The target is a RelE/ParE family toxin from a type II toxin-antitoxin system. The site is a largely helical surface bordered by a strand, with a hydrophobic patch lying between basic and acidic side chains.

Target sequence: MSGTWSLELTPRVFKQLKKLDKPVARRVLDELEKLVDSEYPQSHCKALTGNYSGLWRYRVGSYRVILDIDQGKLVLLALEVGHRSTNHR

The starting binder, an antibody Fv: VH: EVQLVQSGAEVKKPGSSVKVSCKASGGTLRNQALSWVRQAPGQGLEWMGGIIPVFDLPNYAQKFQGRVTITADESTSTAYMELSSLRSEDTAVYYCARDLGYTPRSYLDSWGQGTLVTVSS VL: NFMLTQPHSVSESPGKTVTISCTRSSGSITDRYVYWYQQRPGSAPTTVIYRNSNRPSGVPDRFSGSIDSSSNSASLTISGLKTEDEADYYCQSYDSSTSQKVFGGGTKLTVL

A model of the two together, with the target as the first chain:
Amino acid sequence: MSGTWSLELTPRVFKQLKKLDKPVARRVLDELEKLVDSEYPQSHCKALTGNYSGLWRYRVGSYRVILDIDQGKLVLLALEVGHRSTNHR
Amino acid sequence: EVQLVQSGAEVKKPGSSVKVSCKASGGTLRNQALSWVRQAPGQGLEWMGGIIPVFDLPNYAQKFQGRVTITADESTSTAYMELSSLRSEDTAVYYCARDLGYTPRSYLDSWGQGTLVTVSS
Amino acid sequence: NFMLTQPHSVSESPGKTVTISCTRSSGSITDRYVYWYQQRPGSAPTTVIYRNSNRPSGVPDRFSGSIDSSSNSASLTISGLKTEDEADYYCQSYDSSTSQKVFGGGTKLTVL
């Protein structure tokens, strides 16, 4: 098996998850765990452009997570969680 | 190195409730998830549910939905499982077990010693 | 919704090798990692394999885990069997569609 990925959450993401309805927060965390378990996390994400160049988007239903994917350290860093229709940051 | 210490054995009547505690020592429940797993005499392991304490995010097995309540007190590093409307088939050893981290690993790496709950008339 | 099916019991002589299967009923065994727990009589379970094939510190290298995509199963293999290996063994995975941990039914290993 290839290396083991780890998931890290920024203080911003902790705050964002605490504000979500509990079933939604659970689903987001479960899907992030599934992403961490995958061999190639990037293949399940969309590379972002413009002001977000170098970052990735992972969709979870109506929500999305903005990620920094560090291939060298095998770390997925969640930077932002939000509803797709309202989060353009 | 983290030890999970559970409350003592209980004898309960049908129709009543039981609340089992699980205290983490040598570490914290911060950034941890906990599961509750039971085992009836001579039977296998059955996942009941769990909680991610920092987010107050309980999750319940479908079989126990409506009868089980899982809570945690981060300040005392203690989790609780309450099972209501007890029946004789709820007689089992109840284990708490720790997941490493809140999401990255979905395996149970530390187990409490177990709590025998006997439901009899 | 899936089940993990294990044989009810297996037995083998000391020094020999045994393999315990864990077959996923629907969806792919590769969707999520498989974990294996050992439970000796009267004791709480302990982890012997995590993330399909890794051993926690203190678990002998004669314990190994593997995945077979073609049979949609995981396997725990114990070589050089010792009498202390006599225990119940459970596989476990995660059902992402229902957010449930799923245990196999367990396998009683007898070392004759």

All structures and outcomes here come from computational prediction, with no experiment to confirm them. Numbering is sequential along each chain, and binder residues are labelled heavy or light.

At the start, heavy Phe55 in CDR-H2 and heavy Tyr102 in CDR-H3 cover the patch around target Leu9 and Phe14. Heavy Asp56 pairs with target Lys22, while the light chain faces target Asp30, Glu33 and Asp37.

## Heavy P104M

Heavy P104M, in CDR-H3, leaves predicted binding about the same. The proline only grazes the target, and methionine finds no lasting partner. The pose shifts, adding heavy-chain contacts but losing light-chain hydrogen bonds to target Asp30, changes that may cancel out. The starting design stays.

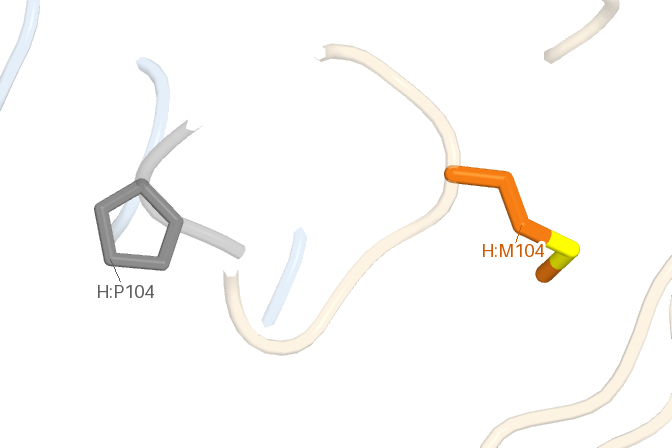
Heavy P104M, with the old binder laid onto the new pose, the old side chain gray and the new one orange; target residues, blue in other close-ups, are too distant to appear. Dashes in these pictures mark polar contacts in a single prediction; the text goes by what most predictions agree on, which may be fewer bonds.

## Light Y33H

Light Y33H, in CDR-L1, is predicted to bind more tightly and is carried forward. Tyrosine simply rests against target Asp37, whereas histidine also hydrogen-bonds to its side chain and backbone. The smaller ring, able to donate and accept hydrogen bonds, probably suits this acidic edge better.

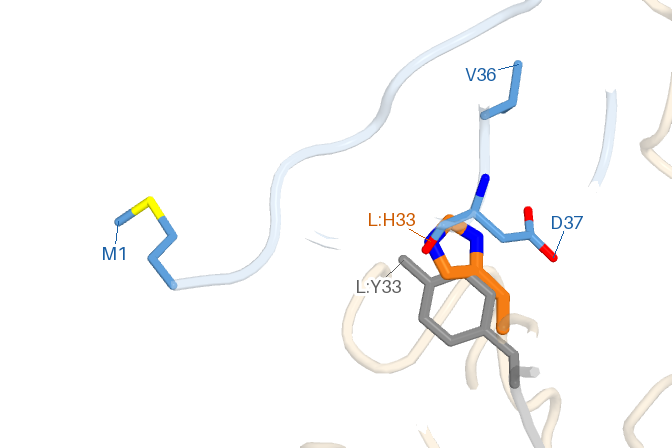
Light Y33H beside target Met1, Val36 and Asp37.

## Heavy L100F/Y102F

The CDR-H3 pair heavy L100F/Y102F improves predicted binding, and both mutations are kept. Heavy position 100 has no stable contact before or after. Heavy Tyr102 lay against target Leu29, hydrogen-bonding to its backbone and to target Asp30. Phenylalanine instead nestles among target Leu7, Leu9, Phe14 and Leu29, with a backbone hydrogen bond to target Glu33. Losing the hydroxyl plausibly lets the ring settle into the hydrophobic patch, though neither mutation is tested alone.

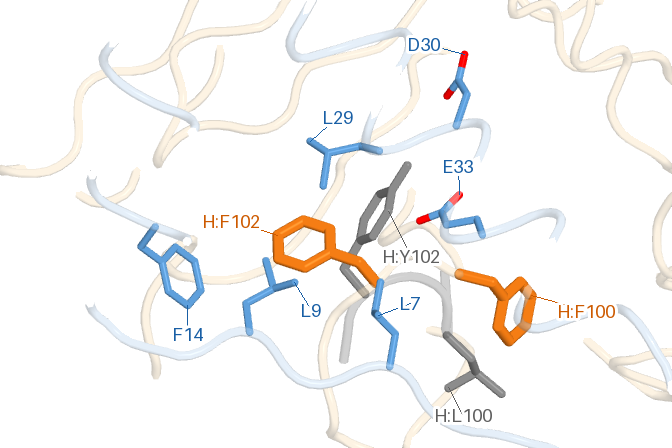
Heavy L100F/Y102F with target Leu7, Leu9, Phe14, Leu29, Asp30 and Glu33.

## Light R32E

Light R32E, in CDR-L1, is superior by the score and joins the best design so far. Arginine formed salt bridges with target Glu33 and Asp37, while glutamate holds no steady contact, so local chemistry does not explain the gain. An accompanying shift in pose might: heavy Phe100 reaches target Thr4 and heavy Thr103 hydrogen-bonds to target Asp30, although some other heavy-chain packing is lost.

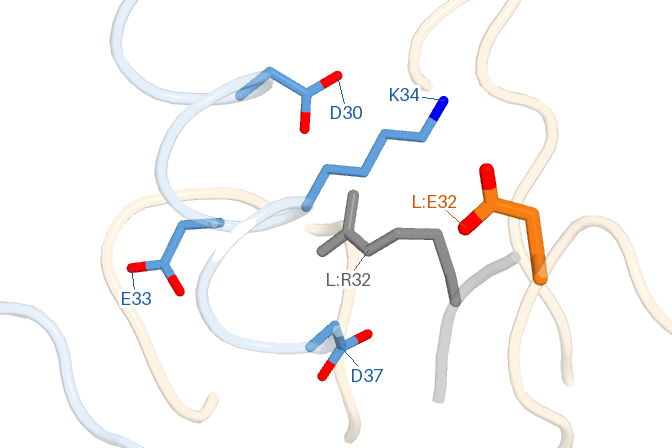
Light R32E with target Asp30, Glu33, Lys34 and Asp37.

## Heavy R105S

With heavy R105S, in CDR-H3, predicted binding is sharply reduced, and the candidate is dropped. Arginine forms a salt bridge with target Asp30, hydrogen-bonds to its backbone and lies along target Glu33 and Lys34. A short, neutral serine presumably cannot replace these interactions, but the variant cannot be placed reliably enough to read its contacts.

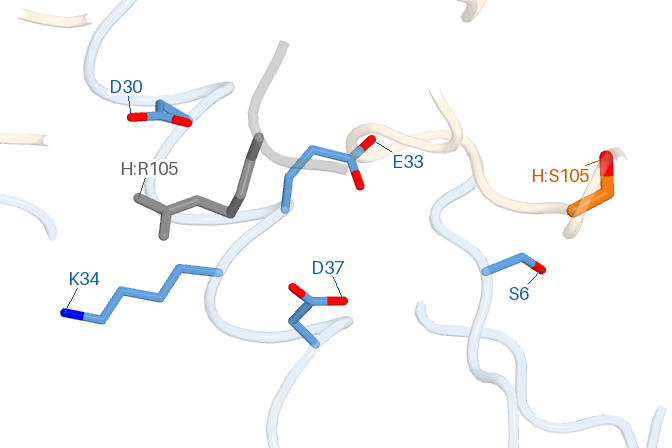
Heavy R105S laid onto the earlier design's pose, with target Ser6, Asp30, Glu33, Lys34 and Asp37.

## Light Q100S

Light Q100S makes no real difference to the score and is not kept. Neither glutamine nor serine at this CDR-L3 position engages the target consistently.

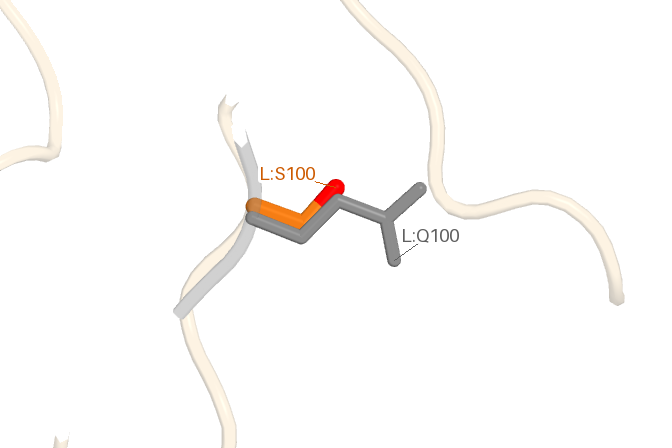
Light Q100S, with no target residue near enough to draw.

## Heavy L57I

Heavy L57I is expected to help and is carried forward. Both isomers sit in CDR-H2 against target Lys22, Ala25 and Arg26. Branching nearer the backbone may fit this helical surface better, but the unchanged partners leave the reason open.

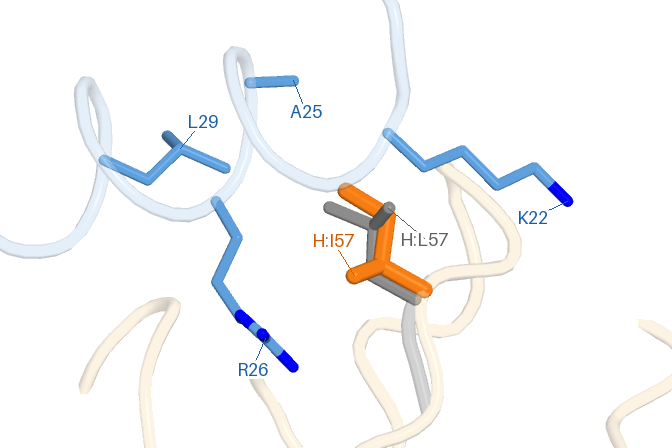
Heavy L57I with target Lys22, Ala25, Arg26 and Leu29.

## Heavy R105S/light H33Y

Heavy R105S/light H33Y is far inferior by the score and is discarded. It removes both the arginine that grips target Asp30 and the histidine resting on target Asp37, and no trustworthy pose emerges. The serine mutation was already very costly alone, so the effect of restoring tyrosine cannot be judged.

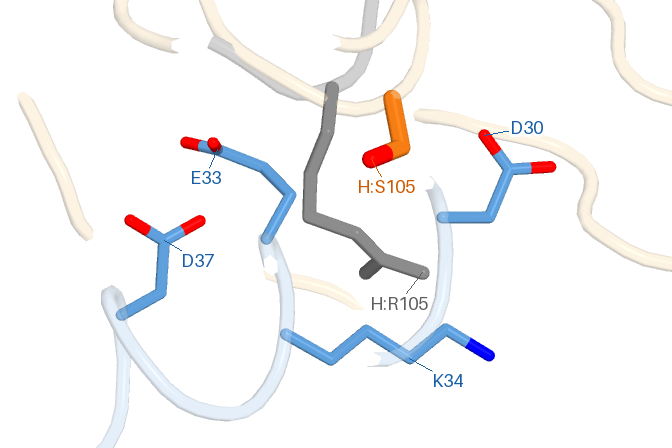
Heavy R105S with target Asp30, Glu33, Lys34 and Asp37.

## Heavy S106T

After heavy S106T, predicted binding is essentially unchanged, so serine stays. In the best design so far, this CDR-H3 serine has no persistent contact. The slightly bulkier threonine reaches target Glu33, apparently to little benefit.

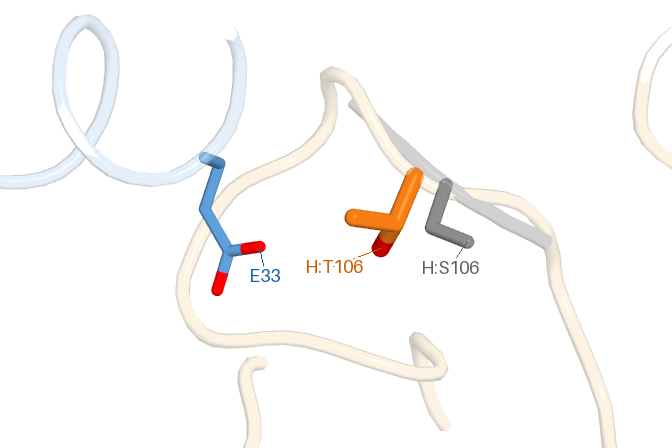
Heavy S106T beside target Glu33.

## Light P56A

Light P56A, in CDR-L2, scores about level and is left behind. Neither residue has a steady partner on the target, and a new contact between heavy Arg30 and target Phe14 brings no evident advantage.

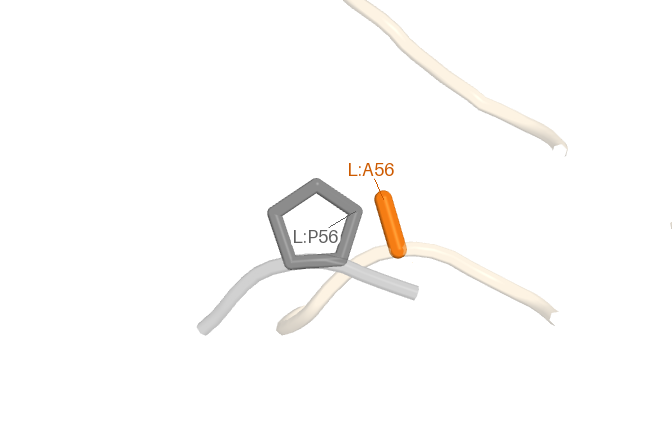
Light P56A, with no target residue within drawing range.

## Heavy D109T

Heavy D109T is expected neither to help nor to hurt, and is not adopted. It removes a negative charge from CDR-H3, but neither side chain maintains contact with the target.

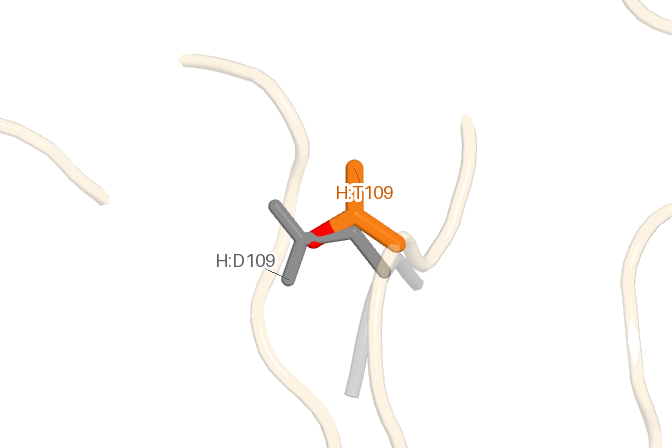
Heavy D109T, too far from the target for any of its residues to appear.

## Heavy R30Q

Heavy R30Q, in CDR-H1, is predicted to bind about equally well, so arginine remains. The arginine only brushes target Phe14, and glutamine makes no stable contact, so there seems little to lose.

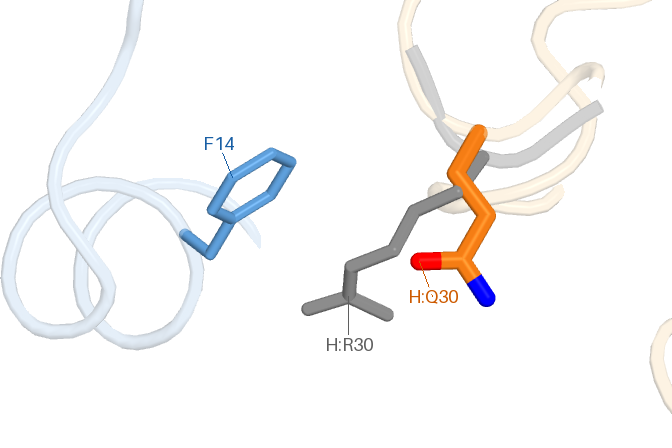
Heavy R30Q near target Phe14.

## Heavy F55A

Heavy F55A is predicted to bind more weakly and is rejected. The phenylalanine sits among target Leu9, Phe14, Leu17, Lys18 and Leu29, of which alanine reaches only the lysine. Heavy Val54 picks up target Leu17 and Leu29, but heavy Phe102 loses the latter. The neighbours apparently cannot make up for the missing ring.

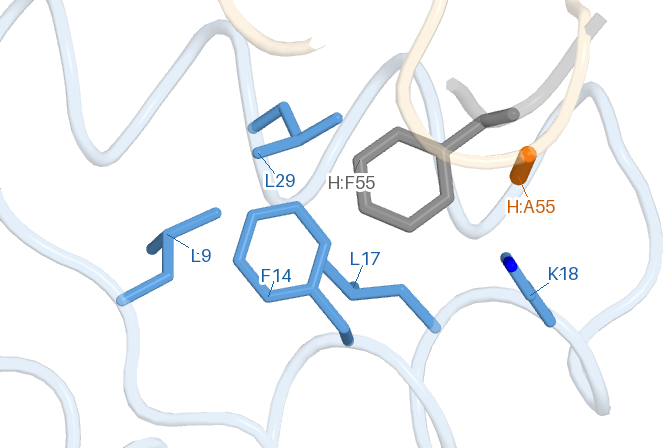
Heavy F55A amid target Leu9, Phe14, Leu17, Lys18 and Leu29.

## Heavy R105Y

Heavy R105Y reduces predicted binding and is not retained. Tyrosine still lies along target Glu33 and Lys34 and adds target Asp37, which also gains light-chain contacts. However, the salt bridge and hydrogen bond to target Asp30 disappear, and heavy Phe102 leaves target Leu29. Aromatic bulk seems only a partial substitute for arginine.

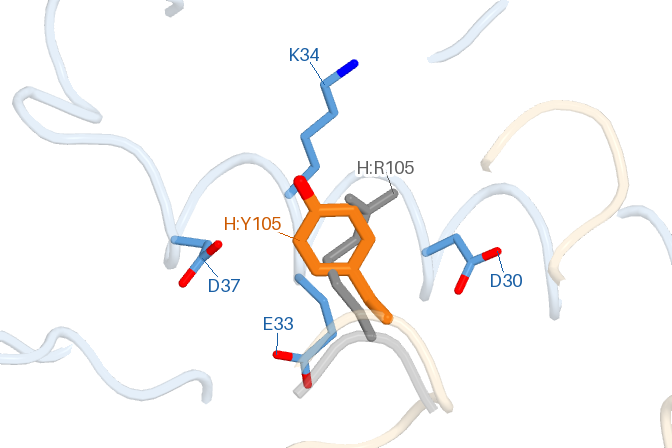
Heavy R105Y with target Asp30, Glu33, Lys34 and Asp37.

## Heavy V54W/N59W

The CDR-H2 pair heavy V54W/N59W is expected to hurt and is set aside. Heavy Trp54 keeps valine's contact with target Phe14 and adds a backbone hydrogen bond to target Lys18. Heavy Trp59, like asparagine, leans on target Arg26. Elsewhere, heavy Thr103 loses its hydrogen bond to target Asp30. The added bulk may disturb the fit, but neither mutation can be singled out.

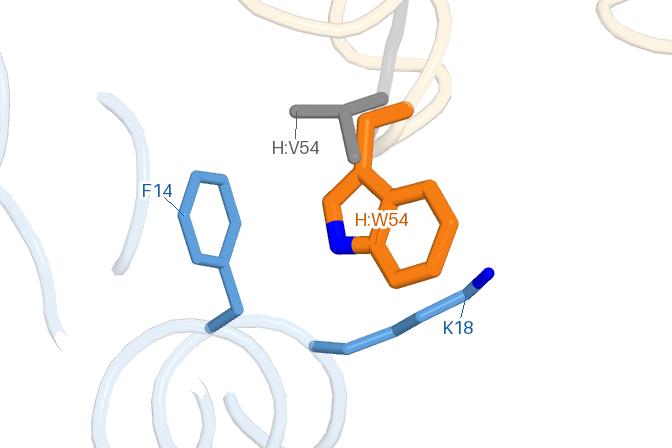
Heavy V54W beside target Phe14 and Lys18.

## Heavy V54R

Heavy V54R is inferior by the score, so valine stays. Both side chains touch target Phe14, and the contacts alone do not explain the loss. A positive charge may be unwelcome beside the hydrophobic patch and target Lys18.

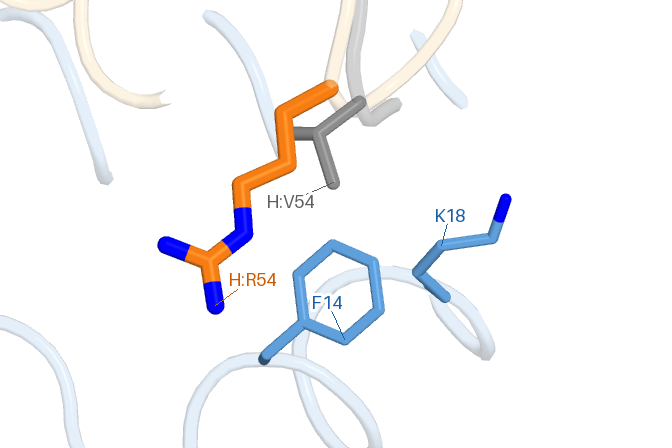
Heavy V54R beside target Phe14 and Lys18.

## Heavy R105L

Heavy R105L is predicted to bind much more weakly and is dropped. Leucine touches target Asp30 and Lys34 but offers none of arginine's polar bonds. Other contacts go too, including heavy Phe102 with target Leu29 and the hydrogen bond from heavy Thr103 to target Asp30. Serine, tyrosine and leucine all fall short here, suggesting that charge and reach matter together.

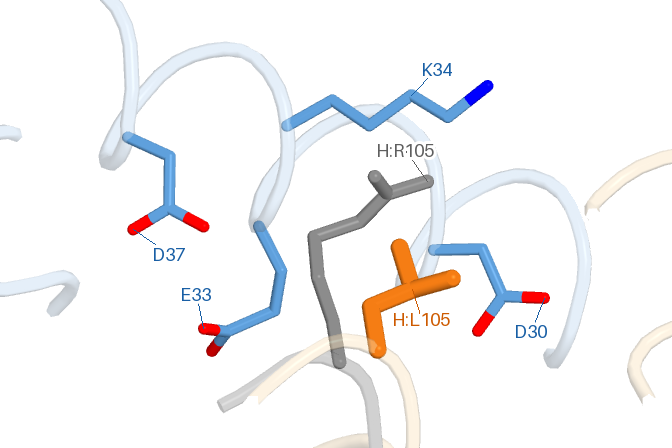
Heavy R105L with target Asp30, Glu33, Lys34 and Asp37.

## What this target wants from a binder

The best design overall carries heavy L57I/L100F/Y102F and light R32E/Y33H, and is predicted to bind far more tightly than the start.

Its sequence: VH: EVQLVQSGAEVKKPGSSVKVSCKASGGTLRNQALSWVRQAPGQGLEWMGGIIPVFDIPNYAQKFQGRVTITADESTSTAYMELSSLRSEDTAVYYCARDFGFTPRSYLDSWGQGTLVTVSS VL: NFMLTQPHSVSESPGKTVTISCTRSSGSITDEHVYWYQQRPGSAPTTVIYRNSNRPSGVPDRFSGSIDSSSNSASLTISGLKTEDEADYYCQSYDSSTSQKVFGGGTKLTVL

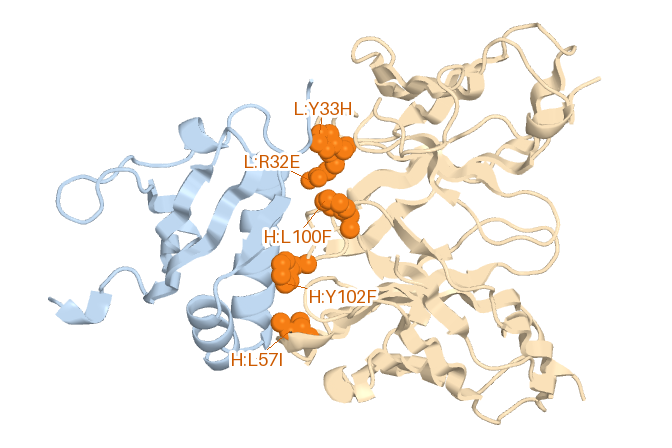
The whole final complex, with the target pale blue, the binder pale orange and side chains that differ from the start as orange spheres.

The predictions favor phenylalanines at heavy 55 and 102 over the patch formed by target Leu9, Phe14 and Leu29, though the evidence for heavy 102 comes from a paired mutation. Alongside, they favor compact branched side chains: valine at heavy 54, and isoleucine at heavy 57 against target Ala25 and Arg26. Heavy Asp56, never varied, keeps its salt bridge to target Lys22.

On the acidic side, the clearest preference is arginine at heavy 105, bonded to target Asp30, which heavy Thr103 and light Tyr94 also engage. Histidine is favored at light 33, against target Asp37. Charge matching alone is an unreliable guide, since glutamate outscores arginine at light 32 despite lying near that same aspartate.

The predictions argue against shrinking heavy Phe55, putting a neutral residue at heavy 105, placing arginine at heavy 54, or installing tryptophans at heavy 54 and 59 together.